A nanobody against a putative Se/S carrier protein from Halanaerobium

The surface this nanobody covered was made of helices and their neighbouring loops, with leucine and valine side chains lying among asparagines, glutamates and basic residues. It belonged to our target, the putative Se/S carrier protein-like domain-containing protein from Halanaerobium. Every structure here was predicted, and every effect came from comparing computed interfaces, with nothing measured.

The target sequence was: MKANKEKLILFQSTHHSIKAKNILSNNELKFRTTAVPPVISSDCGSAISTEVELEVLKRLFDKNNILVEAIYSFKKNNGNKEYKKIYNRD

The starting nanobody was: EVQLVESGGGLVQPGRSLTLSCAASGFFSVANIYGWYRQAPGKQRELVAAIFRDLIAYADSVKGRFTISRDNAKNSIYLQMNSLRPEDTALYYCAASNQRRGSKTYWGQGTQVTVSS

Predicted complex (target, then binder):
Amino acid sequence: MKANKEKLILFQSTHHSIKAKNILSNNELKFRTTAVPPVISSDCGSAISTEVELEVLKRLFDKNNILVEAIYSFKKNNGNKEYKKIYNRD
Amino acid sequence: EVQLVESGGGLVQPGRSLTLSCAASGFFSVANIYGWYRQAPGKQRELVAAIFRDLIAYADSVKGRFTISRDNAKNSIYLQMNSLRPEDTALYYCAASNQRRGSKTYWGQGTQVTVSS
Repeated sequence: MKANKEKLILFQSTHHSIKAKNILSNNELKFRTTAVPPVISSDCGSAISTEVELEVLKRLFDKNNILVEAIYSFKKNNGNKEYKKIYNRD
Repeated sequence: EVQLVESGGGLVQPGRSLTLSCAASGFFSVANIYGWYRQAPGKQRELVAAIFRDLIAYADSVKGRFTISRDNAKNSIYLQMNSLRPEDTALYYCAASNQRRGSKTYWGQGTQVTVSS
């Protein structure tokens, strides 16, 4: 039984990803910077990976005017990672 | 290590209220996010409410009906559940998470809430 699944967060711009990193760091919340998986986007941008609860992330980013493009959860299926979009600006 | 014990569950009629309590012992201060989760039979566990410092978040399904609170003096976390509906029936878990380092989540044993006429 797991509540804190690892999530991948894509931001609308580099400005927002930097702001998000700073806000997460200032709140002592664990995260990693990682590359956007090619299966999600052909862009070579970066994303943030974290196990912070989704609803807390949404409230924190909204409070700080951080624009998220999308949030994905993922799990292994037959040895491959399958990504599921769990939040979308659109 | 944090130990969590839930209480306050039971069988209630729709429209009634319940208060769940979660007593934390051990190293209460090592956790920085506290929450209530629930799991109905055949469903995935879902967040009900979380508290992180002064930030509070609710699942959309309980917003306006449930209230999470924390009493640091008693090392306890509460969930006030008002206007209960049959779809709130689930096993409710208290959780404490340390997100600073090592991402460790501690779980209680759960307390059953059943809403039925």

Positions were numbered sequentially along each chain, without an antibody numbering scheme. The binder's CDR2 loop lay against target N27 to L29 and the helix running through E55 to L60. Its CDR3 reached target N4, E28, L29, E51 and V52, and its framework touched A3, E53 and E55. Each mutant was built on the best design so far, which we called the baseline.

We began with L to I at position 55, in CDR2, where the leucine rested against target R59 and L60. Predicted binding was essentially unchanged, and leucine stayed. The mutant could not be placed reliably, so its contacts offered no explanation.

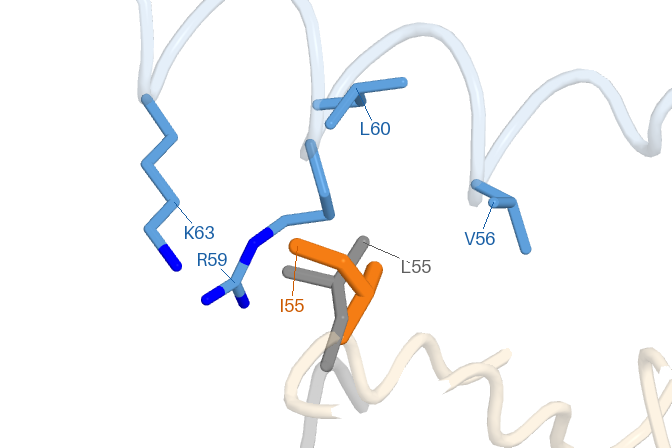
L to I at binder position 55, with the old side chain in gray, the new one in orange and target V56, R59, L60 and K63 in blue. Throughout, dashed lines are the polar contacts of just the one model drawn; some don't hold up in repeat predictions, and the text doesn't count them.

In CDR3, S to K at position 103 replaced a serine that lay against target E51. This reduced predicted binding, so serine was kept. A lysine near a glutamate might have looked attractive, but no dependable binding geometry emerged, and the cause remained unclear.

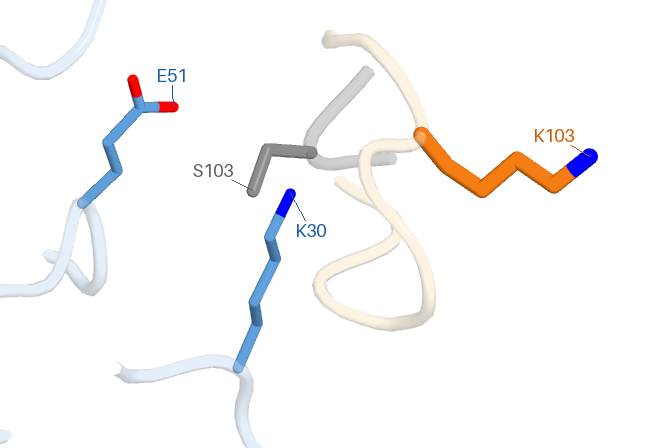
S to K at binder position 103, with target K30 and E51.

Next came I to P at position 56, a CDR2 residue whose backbone hydrogen-bonded to target R59. Predicted binding improved, and proline entered the baseline. The backbone bond survived, while new hydrogen bonds joined binder R53 to target N27, binder S97 to target E53, and binder Q99 to the backbone of target E51. Some contacts went, including binder Y37's hydrogen bond to E53 and binder R53's salt bridge to E28. Proline restricts the backbone, so it may have held the loop in a favorable shape.

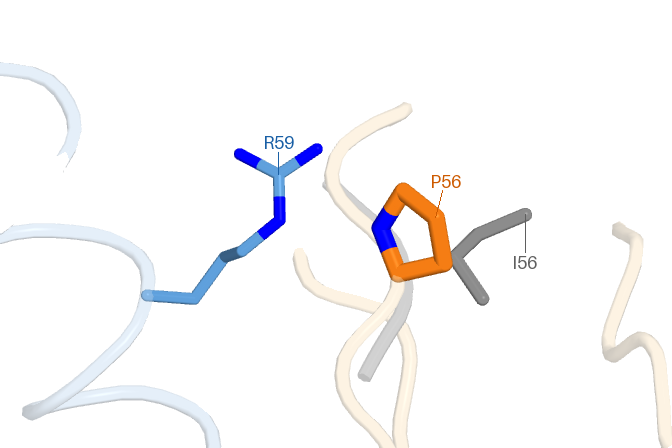
I to P at binder position 56, with target R59.

Also in CDR2, R to Q at position 53 changed an arginine that hydrogen-bonded to target N27. Predicted binding was greatly reduced, and arginine remained. The mutant had no trustworthy pose, but glutamine plausibly lacked the reach and positive charge that suited N27 and its acidic neighbour E28.

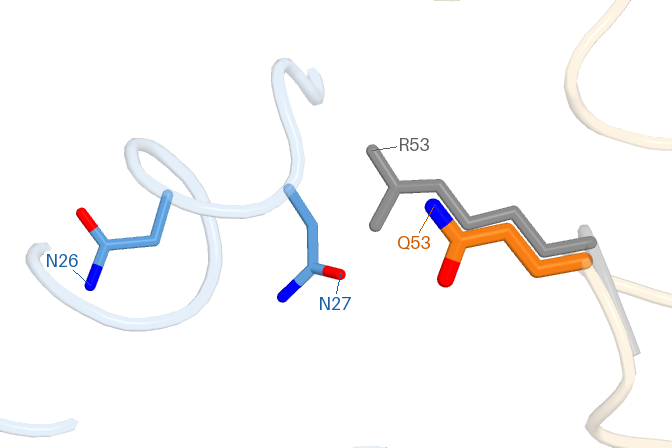
R to Q at binder position 53, with target N26 and N27.

With S to T at position 103, we returned to the serine beside target E51. The result was reduced predicted binding, and the mutation was dropped. Threonine kept the contact and even added a hydrogen bond to E51. However, binder Q99 lost its hydrogen bonds to the backbone of target E51 and V52 and settled against L29. The extra methyl group may have disturbed the surrounding loop.

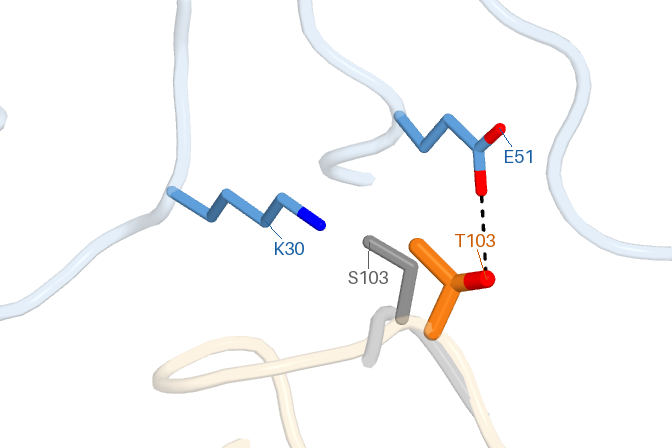
S to T at binder position 103, with target K30 and E51.

The mutation F to R at position 52 replaced a CDR2 ring nestled against target N27, L29 and V56. It sharply reduced predicted binding, leaving the baseline as it was. No reliable complex was obtained. The likely difficulty was putting a charge against leucine and valine, which cannot compensate it for lost water.

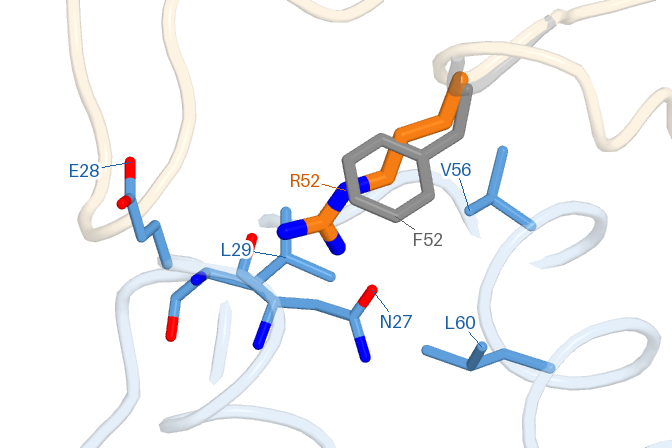
F to R at binder position 52, laid onto the earlier design's pose, with target N27, E28, L29, V56 and L60.

Then came P to L at position 56, where the proline's backbone bonded to target R59. Predicted binding was reduced, so proline stayed. Leucine preserved that bond, but the hydrogen bonds that binder R53, S97 and Q99 had gained with proline disappeared. Since isoleucine and leucine both fell short of proline, loop shape seemed more important here than hydrophobic bulk.

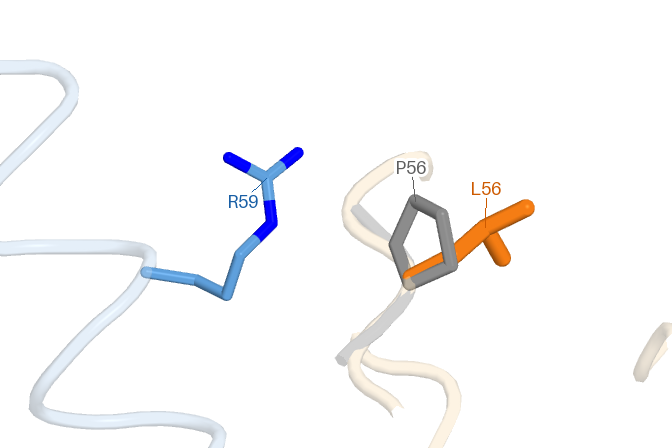
P to L at binder position 56, with target R59.

Another mutant carried F to L at position 52, again replacing the ring against target N27, L29 and V56. It improved predicted binding and became the baseline. Leucine retained those partners and also reached target L60. Nearby, binder I33 shifted from target E53 and V56 to L29, binder N32 hydrogen-bonded to the backbone of E28, and binder Y37 regained its bond to E53. A branched aliphatic side chain probably fitted this hydrophobic patch more closely than a flat ring.

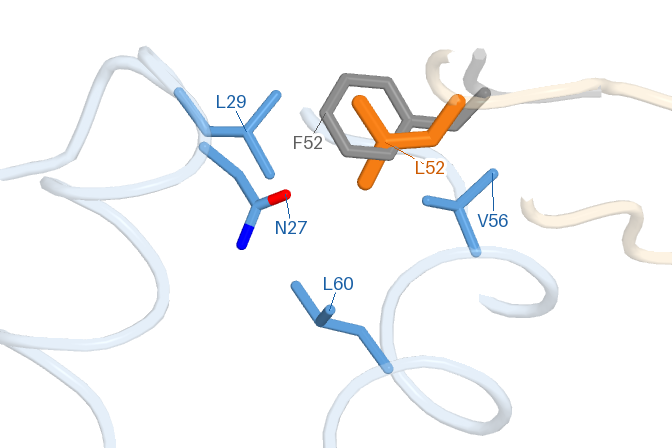
F to L at binder position 52, with target N27, L29, V56 and L60.

That leucine, touching target N27, L29, V56 and L60, was exchanged in L to Y at position 52. Predicted binding was reduced by a wide margin, and leucine was retained. The mutant's placement was uncertain. Given that phenylalanine had been accommodated, the trouble may have been tyrosine's hydroxyl, which added length and polarity at a greasy site.

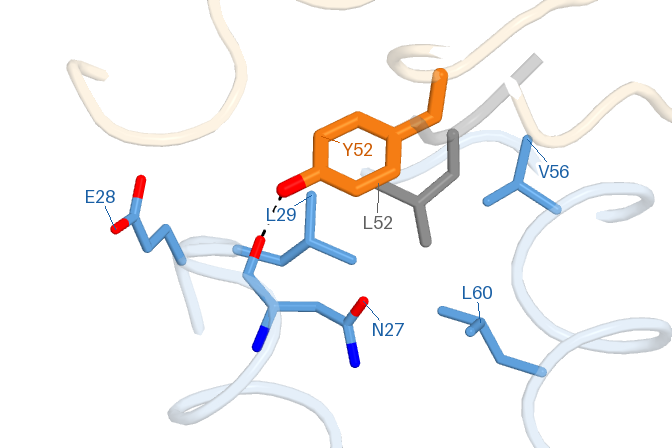
L to Y at binder position 52, with target N27, E28, L29, V56 and L60.

Back in CDR3, S to G at position 103 removed a side chain that by now only grazed target K30 and E51. Predicted binding held about level, and the baseline kept serine. Glycine just brushed K30, and binder Q99 lost its backbone hydrogen bond with that residue. The serine side chain apparently contributed little in this setting.

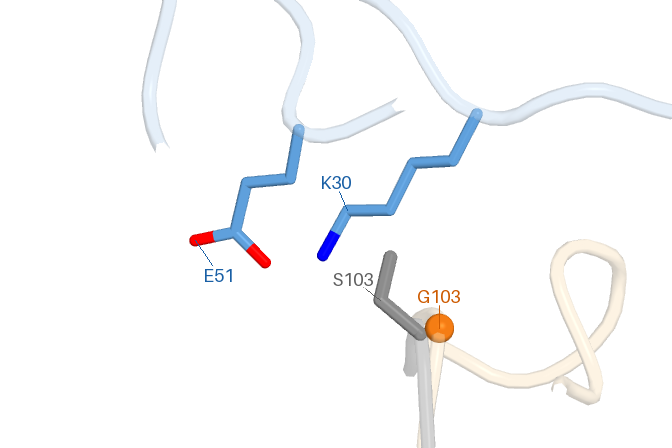
S to G at binder position 103, with target K30 and E51.

In the same loop was Q to Y at position 99. The glutamine leaned on target L29 and V52, and its backbone hydrogen-bonded to that of K30. Here predicted binding improved, and tyrosine was carried forward. It preserved these interactions and added packing against target E51, suggesting that the broad ring covered this surface more fully.

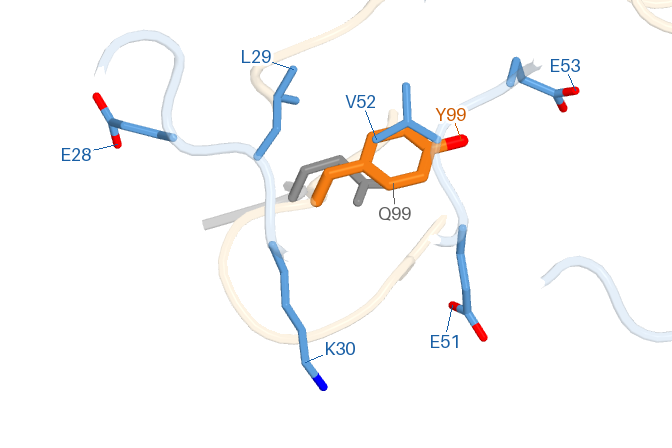
Q to Y at binder position 99, with target E28, L29, K30, E51, V52 and E53.

Y to L at position 99 then replaced the ring spanning target L29, E51 and V52. Leucine reduced predicted binding and was not adopted. It packed only against L29, and the backbone bond to target K30 was gone. Hydrophobicity alone seemed insufficient, since both glutamine and tyrosine had reached across to V52.

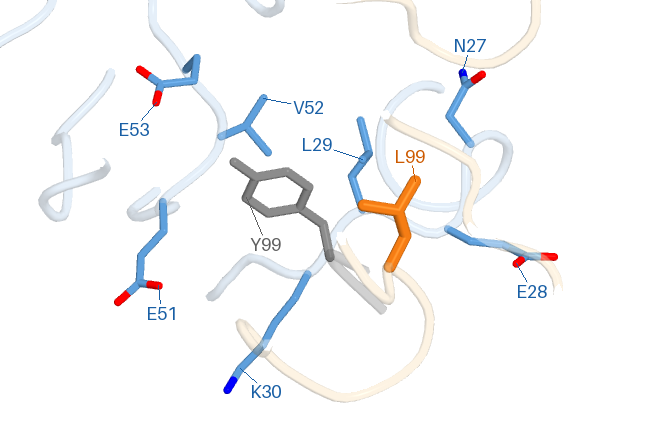
Y to L at binder position 99, with target N27 to K30 and E51 to E53.

Over in CDR1, I to V at position 33 shortened a side chain resting on target L29. Predicted binding was improved, and valine joined the baseline. It made only glancing contact with L29 and V56, while the backbone of binder S103 gained a hydrogen bond to target K5. The local contacts did not explain the gain, though a smaller residue may have let neighbouring loops settle.

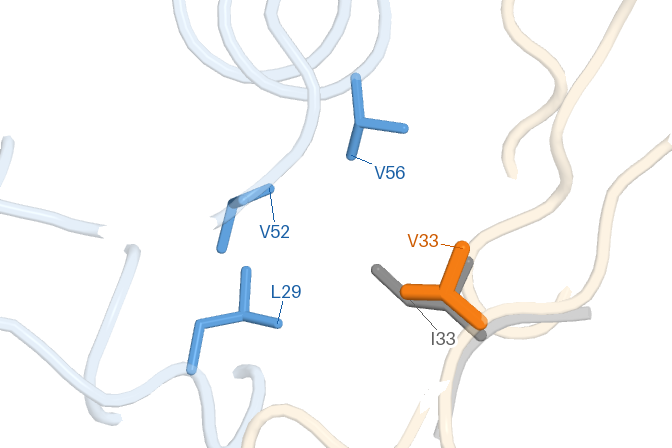
I to V at binder position 33, with target L29, V52 and V56.

For S to R at position 103, the serine being replaced now hydrogen-bonded to target K5 and E51 through both backbone and side chain. There was no appreciable change in predicted binding, so serine remained. Arginine kept the backbone bond to E51 and formed a salt bridge with target E53, but gave up serine's other hydrogen bonds and brought positive charge close to K5. These effects may have cancelled.

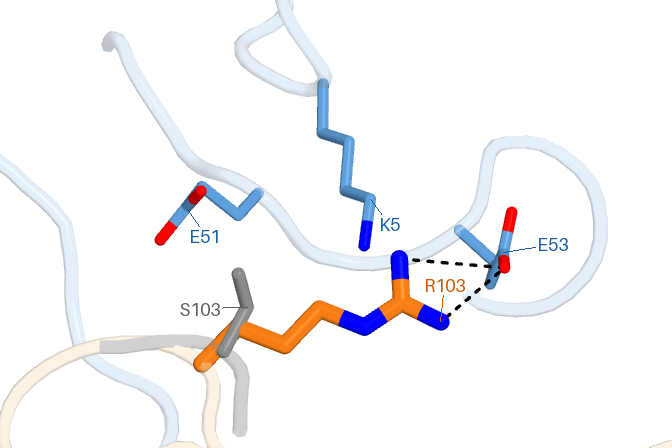
S to R at binder position 103, with target K5, E51 and E53.

In CDR2, A to W at position 50 enlarged a residue that scarcely reached target V56. Predicted binding came out reduced, and alanine stayed. Tryptophan contacted target E55, V56 and R59, but binder L47, L52 and A57 lost their packing against E53, V56 and E55, respectively. The ring probably made its contacts by displacing its neighbours.

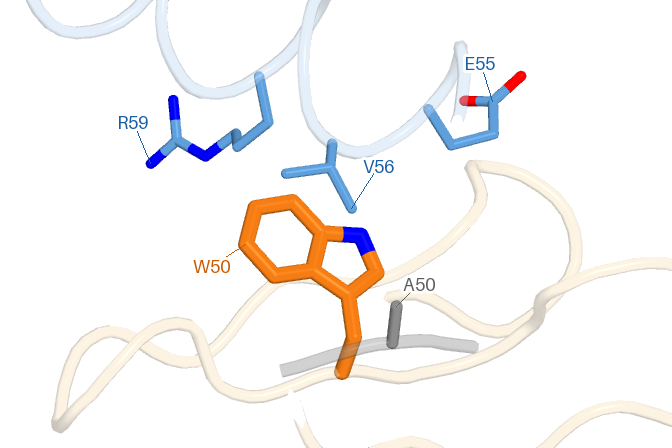
A to W at binder position 50, with target E55, V56 and R59.

A to Y at position 57 changed a CDR2 alanine tucked against target E55, V56 and R59. The mutant showed reduced predicted binding and was set aside. Tyrosine kept E55 and R59 but lost V56. Binder Y37 also let go of target E53, although binder Y99 gained a bond to that residue's backbone. A small side chain likely allowed a better fit against the helix.

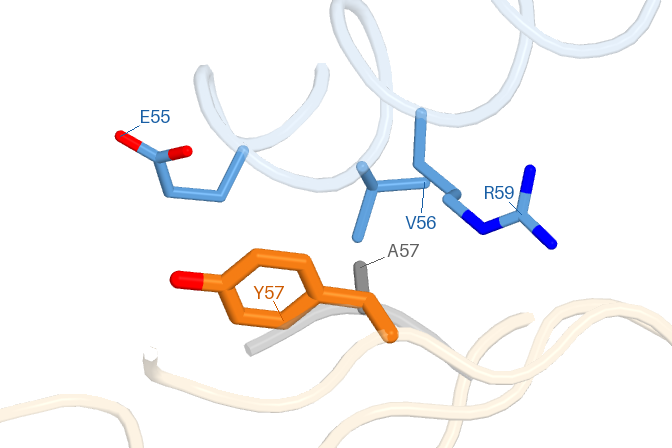
A to Y at binder position 57, with target E55, V56 and R59.

Next door, Y to A at position 58 removed a ring that only skimmed target E55. This left predicted binding about the same, and tyrosine was kept. Alanine was equally peripheral. Binder D60 gained a salt bridge with target K58, while binder A57 lost contact with V56, so the ring appeared to matter little overall.

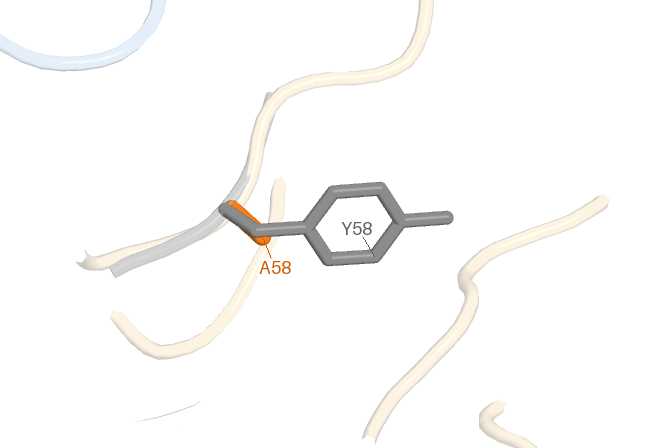
Y to A at binder position 58, with no target residue close enough to be drawn.

The best design overall combined I to V at position 33, F to L at position 52, I to P at position 56 and Q to Y at position 99. Its predicted binding was greatly improved over the start, and its interface was modelled with confidence.

Its sequence was: EVQLVESGGGLVQPGRSLTLSCAASGFFSVANVYGWYRQAPGKQRELVAAILRDLPAYADSVKGRFTISRDNAKNSIYLQMNSLRPEDTALYYCAASNYRRGSKTYWGQGTQVTVSS

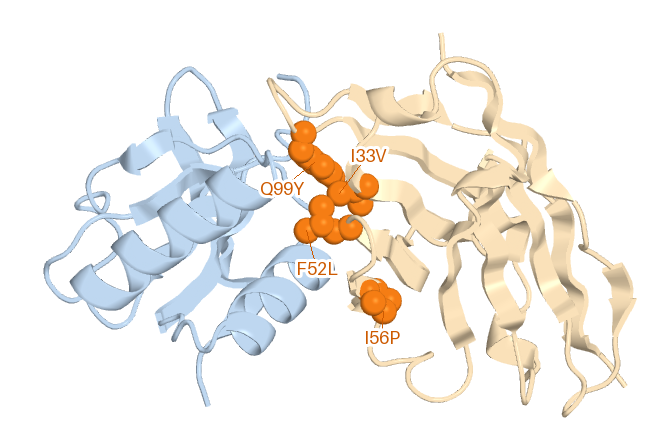
The whole final complex, with the target in pale blue, the binder in pale orange and the side chains that differ from the start as orange spheres.

So what did this target want from a binder? The predictions favored leucine at binder position 52, fitted against target L29, V56 and L60, and tyrosine at 99, spanning target L29, E51 and V52 with a backbone bond to K30. They favored arginine at 53 to engage target N26, N27 and E28. Around these, they preferred proline at 56, probably for loop shape, and small side chains: valine at 33 and alanine at 50 and 57.

The predictions argued against a charged or hydroxyl-bearing residue at binder position 52, glutamine at 53, leucine at 56 or 99, and large rings at 50 or 57. Nothing tried at 103 bettered serine, and the mutations at 55 and 58 made little difference. An added hydrogen bond or salt bridge did not by itself improve predicted binding, so each new contact had to be weighed against those lost around it.